# Designing a minibinder against the transcriptional regulator CtsR

The target is CtsR from an unclassified member of the Bacillota: MASLADFIEGHIKLLFDTVDSACSEPAHCGPIELQRRELAERFRCAPSQITYVLATRFTPARGYLVESRRGGGGHIRIWRLRADLDLDLLEAVEARLGAGVDPTTARELVARLVDSGLIRRHDAEAALAAVLDDDQLGGAVGELVRSRSLRAVIRFLLLQGRVDGRRS

The starting design is an 85-residue minibinder: PPDSPLSQFKDFLSDYITVLRDGLRYVLEVNLNPDSTEDEQRVALSKLPDDITLEEILSILPPEEREKFMKVVRRRPVVREFFGV

Predicted structure:
Amino acid sequence: MASLADFIEGHIKLLFDTVDSACSEPAHCGPIELQRRELAERFRCAPSQITYVLATRFTPARGYLVESRRGGGGHIRIWRLRADLDLDLLEAVEARLGAGVDPTTARELVARLVDSGLIRRHDAEAALAAVLDDDQLGGAVGELVRSRSLRAVIRFLLLQGRVDGRRS
Amino acid sequence: PPDSPLSQFKDFLSDYITVLRDGLRYVLEVNLNPDSTEDEQRVALSKLPDDITLEEILSILPPEEREKFMKVVRRRPVVREFFGV
Repeated sequence: MASLADFIEGHIKLLFDTVDSACSEPAHCGPIELQRRELAERFRCAPSQITYVLATRFTPARGYLVESRRGGGGHIRIWRLRADLDLDLLEAVEARLGAGVDPTTARELVARLVDSGLIRRHDAEAALAAVLDDDQLGGAVGELVRSRSLRAVIRFLLLQGRVDGRRS
Repeated sequence: PPDSPLSQFKDFLSDYITVLRDGLRYVLEVNLNPDSTEDEQRVALSKLPDDITLEEILSILPPEEREKFMKVVRRRPVVREFFGV
């Protein structure tokens, strides 16, 4: 029997199918954007059930990046990219980032990804410019923000694989 | 190149950086304040991503303040619920 979680998952996946059909370059389409409150109302469930579905069904291992916050009705952004994801590489990158990363380590990590051909130099330069803005990112708080931001960018870039040719 | 994949991610990233930085500072200010109300605690925590971990919060504190923060976590139901402890 399909569970409530299965219905919520199916709804979110259907939204991606609509985006994939409408966009010639899925890797360049924006995320789907949702409000947790609206989903909870739609499915007549607690907001915590929406949180559960996102945490268990929309994971990096399954090709999703989710960013969500509780304030303001619970804004949710979900990216889906078709990719041949090397999960061991992703785990190694995230371990190197830890709970905080200094600028030198950030540059070394990104350079390694460029040298390995996993991300393009232009994308690496844009990512570093955003996360190494010294005006905003000093101290231990800054190192945590940098680590989290770089993790999100790297996940986004690595999850953007080439289309396999099944659907565009 | 005109349409880098990151161009669509850039506004999210800028907002993410600003909200996370400011939210972390605010959470520490409010949750280390013994006089903060539960409503103030909820507002502060709402500025953080749902998946931020207790380990990450502890990592930005000086070692001598980590046990003080853990006392806050154990004593305050709002904070305990947010971190799942």

The binder's first helix lies along a largely nonpolar target surface that includes Ala130, Val145, Val153 and Phe156. A binder loop meets the target's more polar stretch from Ser68 to Arg70, while binder helix 3 sits by target Leu144 and Arg148. All structures and effects described here come from computation, with no experimental measurement. Every swap is in the binder, and the starting design is the first running best.

1. What does Leu6Ile/Glu56Pro, in helices 1 and 3, do? Predicted binding is far weaker, and the starting design stays. Leu6 rests against target Asp123, Ala126 and Ala127, while Glu56 touches target Leu144 and forms a salt bridge with Arg148. The variant cannot be placed reliably on CtsR. Proline removes a charge and can disrupt a helix, and isoleucine favors helices less than leucine does, so either swap could be responsible.

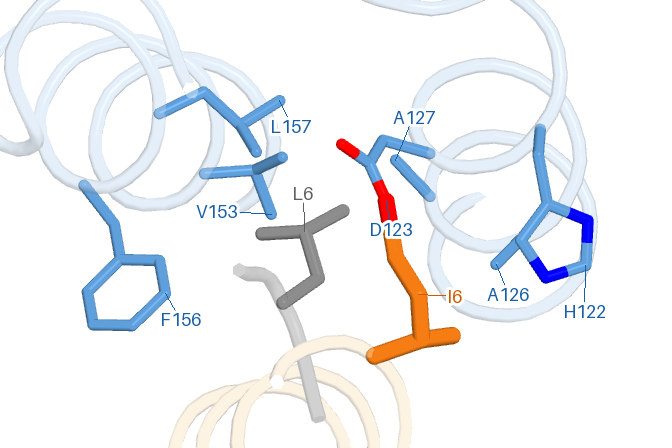
Leu6Ile is shown with the old side chain in gray, the new one in orange and target residues, including Asp123, Ala126 and Ala127, in blue. Dashes in these pictures mark polar contacts in a single prediction; only those that persist from model to model count as bonds in the text.

2. How does Tyr16Arg/Leu48Asp/Asp50Tyr, in helix 1 and a loop, fare? It is expected to hurt greatly and is dropped. Tyr16 lies against target Glu67, Arg148 and Ser149, and Leu48 grazes target Arg69. Asp50 pairs with target Arg36 and Arg70 and hydrogen-bonds to Ser68. No dependable complex emerges, plausibly because an arginine-rich site loses a well-placed acid and faces another positive charge.

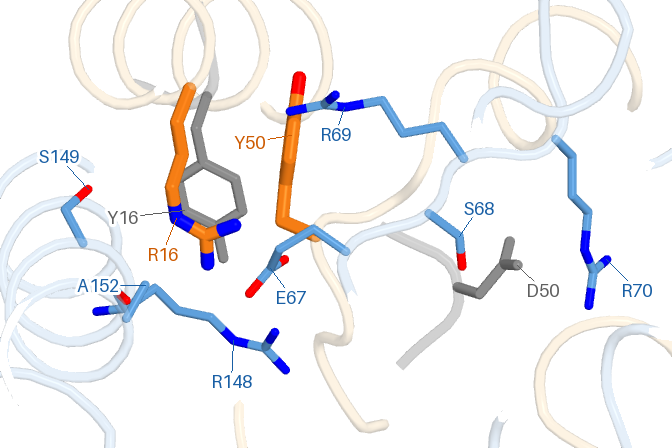
Asp50Tyr and Tyr16Arg are overlaid on the earlier pose, near target Ser68, Arg70 and Arg148.

3. What follows from Pro1Gly/Tyr16Gln, at the chain's start and in helix 1? The pair is predicted to diminish binding sharply and is not kept. Pro1 leans on target His122, and the Tyr16 ring offers a broad face to target Arg148 and its neighbors. Both replacements are more flexible and offer less packing surface, which may be why the variant's position is uncertain.

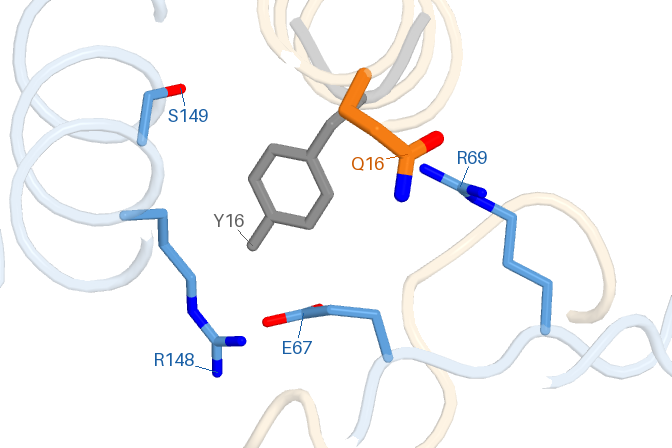
Tyr16Gln is laid onto the earlier pose beside target Glu67, Arg69, Arg148 and Ser149.

4. What happens with Phe9Leu/Phe12Met/Phe82Met, in helices 1 and 5? Predicted binding is much weaker, so the phenylalanines stay. Phe9 meets target Ala152, Val153 and Phe156, Phe12 meets target Arg77 and Trp79, and Phe82 meets target Arg70. The replacements remain hydrophobic, yet give no trustworthy bound arrangement. This suggests that ring shape or size matters for at least one of them.

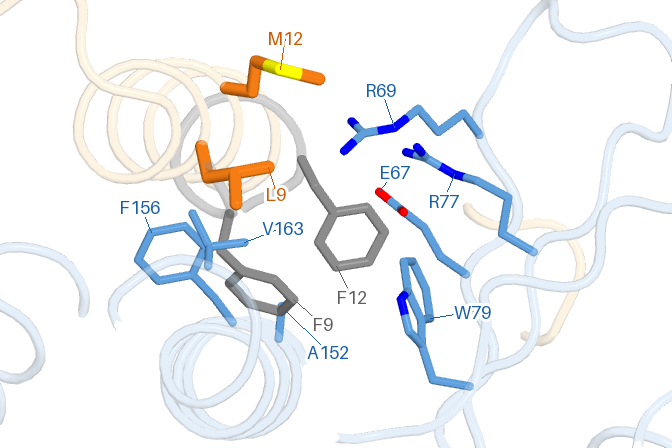
Phe9Leu and Phe12Met appear with target Arg77, Trp79, Ala152 and Phe156.

5. How does Phe12Asn/Ile17Leu/Phe82Leu, in the same helices, compare? It is expected to hurt badly and is discarded. Ile17 normally fits against target Val145 and Ser149, but the variant's contacts cannot be assigned. Small, polar asparagine seems a poor substitute for a ring beside target Trp79, although either leucine could share the blame.

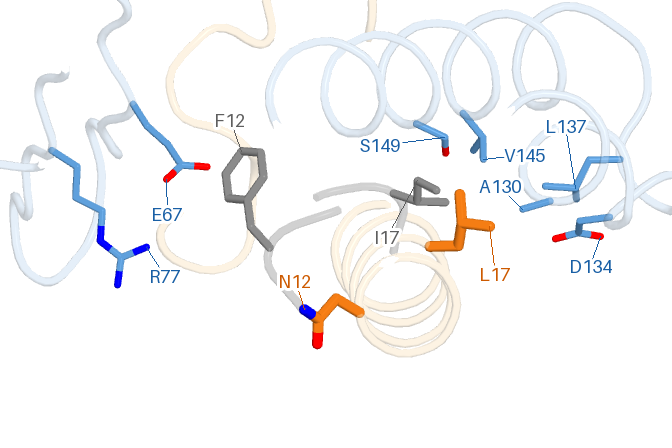
Ile17Leu and Phe12Asn are drawn with target Arg77, Val145 and Ser149.

6. What is the effect of Pro5Asp/Asp51Met/Ile52Tyr, in helix 1 and the loop before helix 3? It is predicted to diminish binding severely, leaving the running best unchanged. Pro5 nestles against target His28, Phe156 and Gln160. Target Arg148 forms a salt bridge and a backbone hydrogen bond with binder Asp51 and brushes binder Ile52. The variant finds no convincing placement, perhaps because it removes one paired charge and puts another near a nonpolar ring.

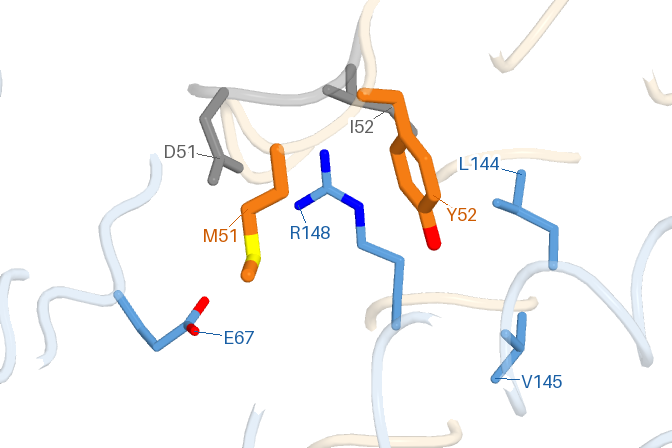
Asp51Met and Ile52Tyr are superimposed on the earlier pose near target Leu144, Val145 and Arg148.

7. What comes of Leu6Phe/Ser46Asp/Lys47Ser, in helices 1 and 2? Predicted binding is stronger, and this variant becomes the running best. Phe6 keeps leucine's contacts with target Ala126 and Ala127 and trades Asp123 for Val153. Where Ser46 only skimmed the target, Asp46 rests on target Arg70 and makes backbone-to-backbone hydrogen bonds with Arg70 and Gly71. Ser47 grazes target Arg69, whereas lysine had no steady partner. Fuller nonpolar packing and an acid near arginines could both contribute, but no swap is tested alone.

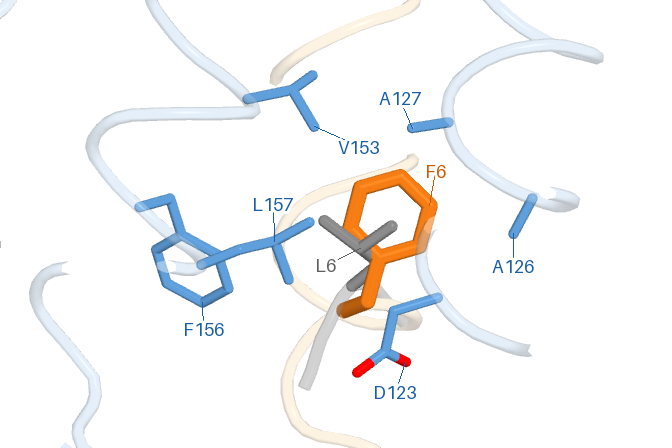
Leu6Phe is shown among target Ala126, Ala127, Val153 and Phe156.

8. Where does Ser4Asp/Ile52Met, in two loops, leave the design? Predicted binding is about the same, and neither swap is adopted. Ser4 hydrogen-bonds to target Asp123, whereas Asp4 puts a like charge beside it. Met52 lightly touches target Leu144 as well as Arg148, which isoleucine already brushed. Binder Asp46 also loses its backbone bond to target Arg70. These contacts do not explain why there is no net cost.

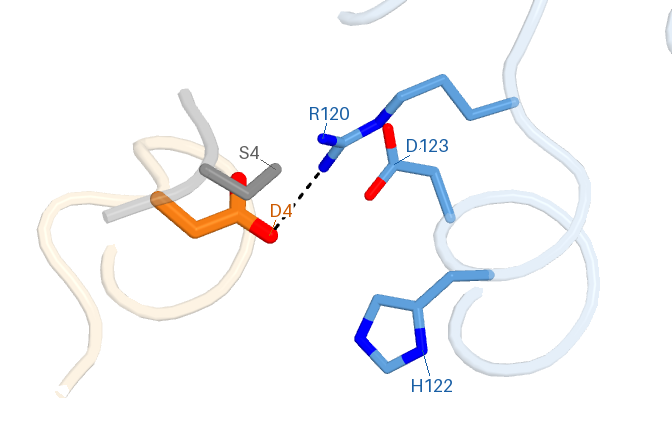
Ser4Asp appears beside target Arg120, His122 and Asp123.

9. What does Ser14Gln/Tyr16Gln do within helix 1? It is expected to hurt and is set aside. Gln14 just reaches target Ala130, where serine made no lasting contact. Gln16 gives up tyrosine's packing against target Glu67, Arg148 and Ser149 for a faint touch on Arg69. Hydrogen bonds are both gained and lost elsewhere, but the missing ring looks the likeliest cost.

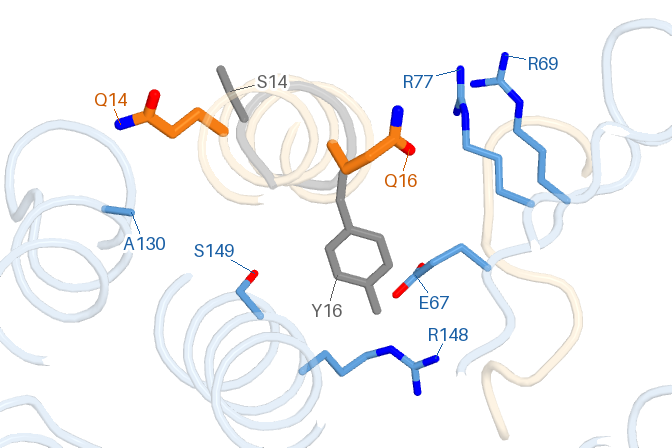
Tyr16Gln and Ser14Gln are shown with target Glu67, Ala130, Arg148 and Ser149.

10. How does Ile17His/Arg21Tyr/Asp46Tyr, in helices 1 and 2, turn out? Predicted binding is far weaker, and the running best stands. Ile17 contacts target Val145 and Ser149, Arg21 contacts target Leu137, and Asp46 holds the target backbone at Arg70 and Gly71. Histidine may be too polar for its patch, or a tyrosine too bulky, but without a reliable model of the complex these remain guesses.

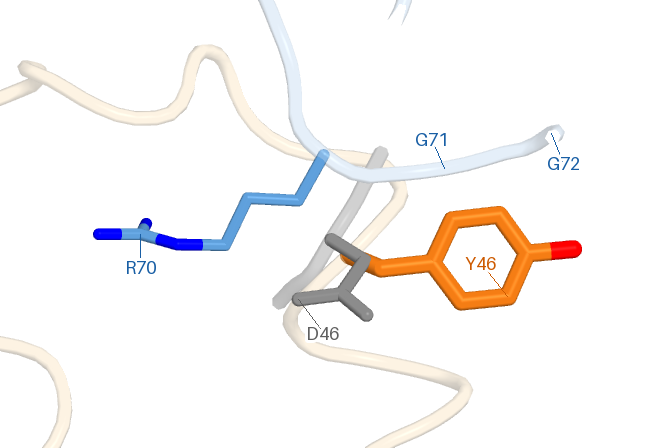
Asp46Tyr is overlaid on the earlier pose beside target Arg70, Gly71 and Gly72.

11. What results from Tyr16Gln/Val19Gln, a turn apart in helix 1? The pair is predicted to diminish binding and is dropped. Gln19 replaces valine's packing against target Arg69 with a hydrogen bond, while Gln16 again loses the ring's contacts and only skims that arginine. Binder Phe6 gains target Phe156, and binder Ser4 loses its bond to target Asp123. The repeated setback with Gln16, alongside different swaps, suggests that tyrosine's packing matters.

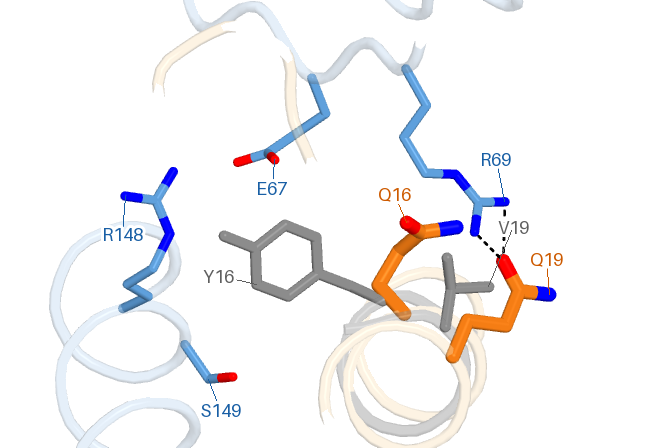
Tyr16Gln and Val19Gln appear near target Glu67, Arg69 and Arg148.

12. How does Phe12Tyr/Glu56Leu/Phe82Tyr, in helices 1, 3 and 5, perform? It is expected to hurt and is not retained. Tyr12 adds target Glu67 and Trp79 to the existing Arg77 contact, and Tyr82 stays against target Arg70. Leu56 touches target Ala99, Leu144 and Arg148 but cannot make glutamate's salt bridge. Binder Ser4, Ile17 and Asp46 also lose interactions. The extra packing apparently fails to repay these losses.

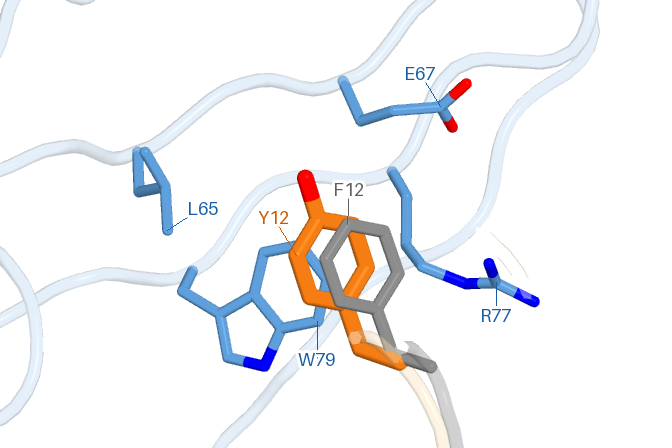
Phe12Tyr is drawn with target Leu65, Glu67, Arg77 and Trp79.

13. What happens with Ile17Leu/Asp46Gly/Asp50Gly, in two helices and a loop? Predicted binding is much weaker, so none of the swaps is kept. Between them, the aspartates grip target Arg36 and the stretch from Ser68 to Gly71. Glycine removes their charges and loosens the backbone, which could explain why no clear binding position emerges. Leu17, changing the shape offered to target Val145, may also contribute.

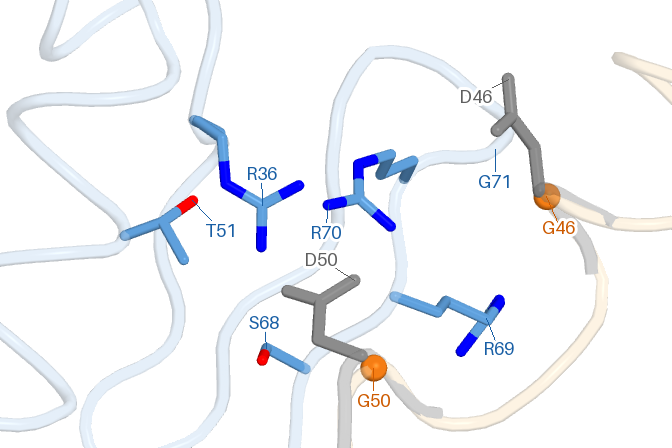
Asp50Gly and Asp46Gly are laid onto the earlier pose near target Arg36, Ser68, Arg70 and Gly71.

14. What is the effect of Phe6Leu/Glu56Trp/Ser59Glu, in helices 1 and 3? It is predicted to diminish binding greatly and is discarded. The swaps remove the ring against target Val153, the Glu56 salt bridge to target Arg148, and a small serine near target Ala99 and Ala140. The new contacts are uncertain. Since the starting design accommodates Leu6, suspicion falls more on the helix 3 swaps.

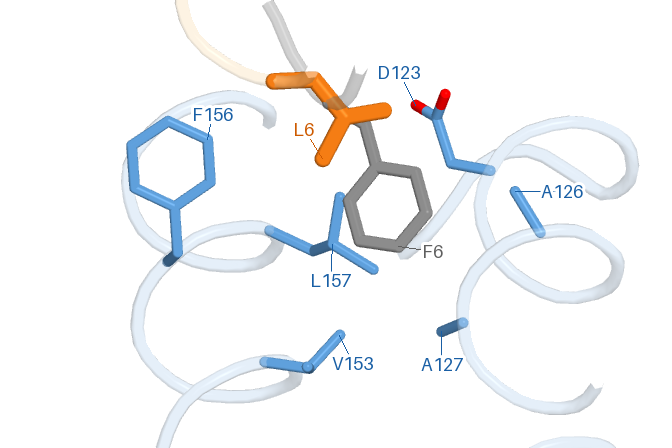
Phe6Leu is shown with target Ala126, Ala127 and Val153.

15. How does Phe6Gln/Leu20Met/Arg21Lys, all in helix 1, compare? Predicted binding is weaker, and the running best remains. Gln6 leaves the nonpolar patch to hydrogen-bond with target His122. Met20 preserves leucine's contacts with target Val145 and Arg148, and Lys21 bonds to target Gln136 where arginine lay against Leu137. Nearby packing also shifts. Losing the ring plausibly costs more than the new hydrogen bonds return.

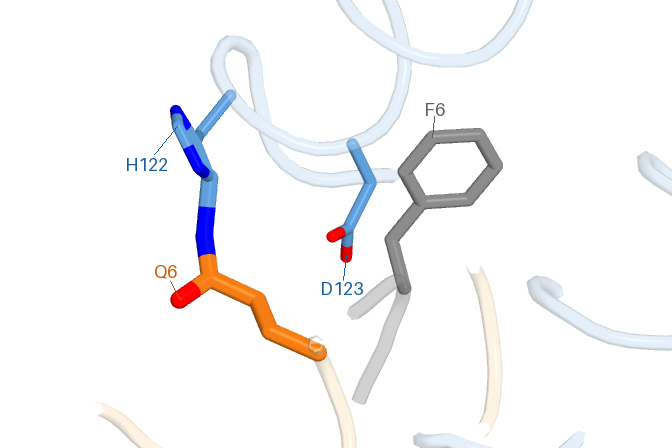
Phe6Gln appears near target His122 and Asp123, with the old binder laid onto the new pose.

16. What follows from Ser4Asp/Lys10Leu, in the opening loop and helix 1? It is expected to help, and the variant becomes the running best. Asp4 exchanges serine's bond to target Asp123 for a salt bridge with Arg162. Lys10 had no steady contact, whereas Leu10 lightly touches target Ala126, Ala127, Ala130 and Val153. Binder Phe6 shifts from target Ala126 and Ala127 to Phe156. Because variant 8 carries Asp4 without a gain, Leu10 or the combination probably matters.

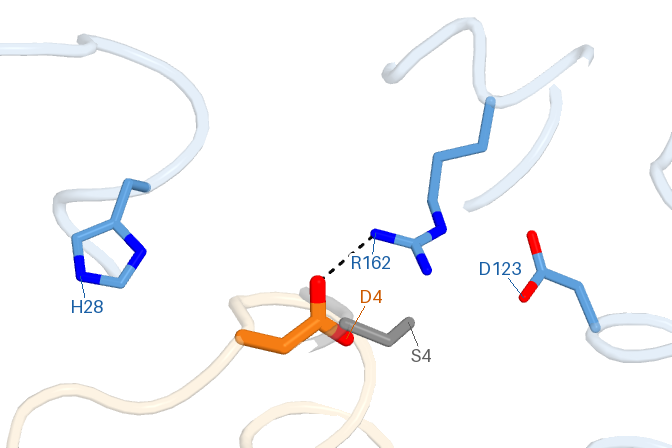
Ser4Asp is drawn with target His28, Asp123 and Arg162.

17. What comes of Tyr16Arg/Arg25Gln/Ile52Phe, in helix 1 and a loop? It is predicted to diminish binding and is not adopted. Tyr16 lies against target Arg148 and Ser149, but Arg16 finds no stable partner, perhaps through charge repulsion. Gln25 loses arginine's slight contacts with target Gln136 and Val141. Phe52 engages target Leu144 and Arg148 more fully than isoleucine, though binder Leu24 loses its contact with that leucine.

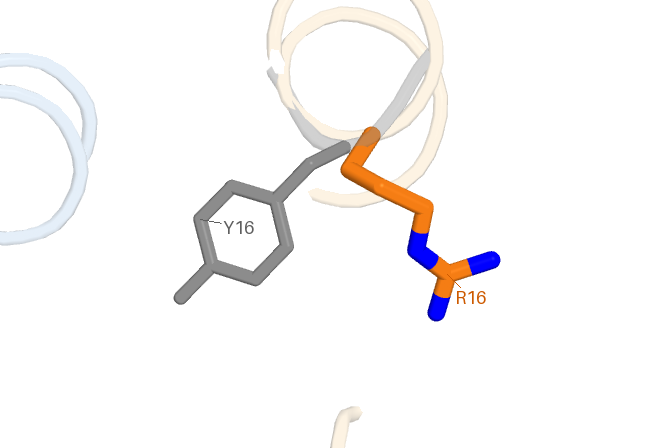
Tyr16Arg is shown with the old binder superimposed on the new pose.

The best design overall is variant 16, which carries Ser4Asp/Leu6Phe/Lys10Leu/Ser46Asp/Lys47Ser. Its interface is modelled with confidence, and its predicted binding is far stronger than that of the starting design.

Its sequence is: PPDDPFSQFLDFLSDYITVLRDGLRYVLEVNLNPDSTEDEQRVALDSLPDDITLEEILSILPPEEREKFMKVVRRRPVVREFFGV

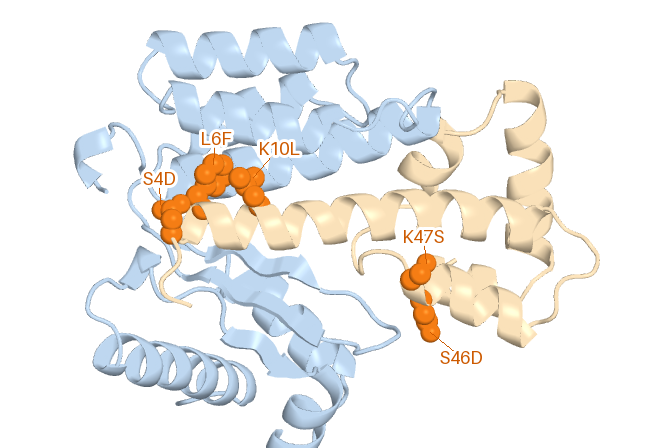
The whole final complex shows the target in pale blue and the binder in pale orange, with side chains that differ from the start as orange spheres.

Against CtsR, the predictions favor a first helix with a broad aromatic and aliphatic face. Binder Phe6 and Phe9 cover the target patch around Val153 and Phe156, binder Phe12 meets target Arg77 and Trp79, and binder Tyr16 lies against target Arg148. The binder's Leu13, Ile17, Leu20 and Leu24 extend this surface, with Leu10 at its edge and Ile60 joining from helix 3.

Around that core, they favor acids beside target arginines: binder Asp4 by Arg162, Asp46 by Arg70, Asp50 by Arg36, and both Asp51 and Glu56 by Arg148. Backbone hydrogen bonds to target Ser68 and Gly71 complete the modelled grip. Because every variant combines swaps, single-position lessons are inferences. Even so, the predictions argue against replacing the helix 1 rings with smaller or more polar side chains, and against removing the acids at binder positions 46, 50, 51 and 56.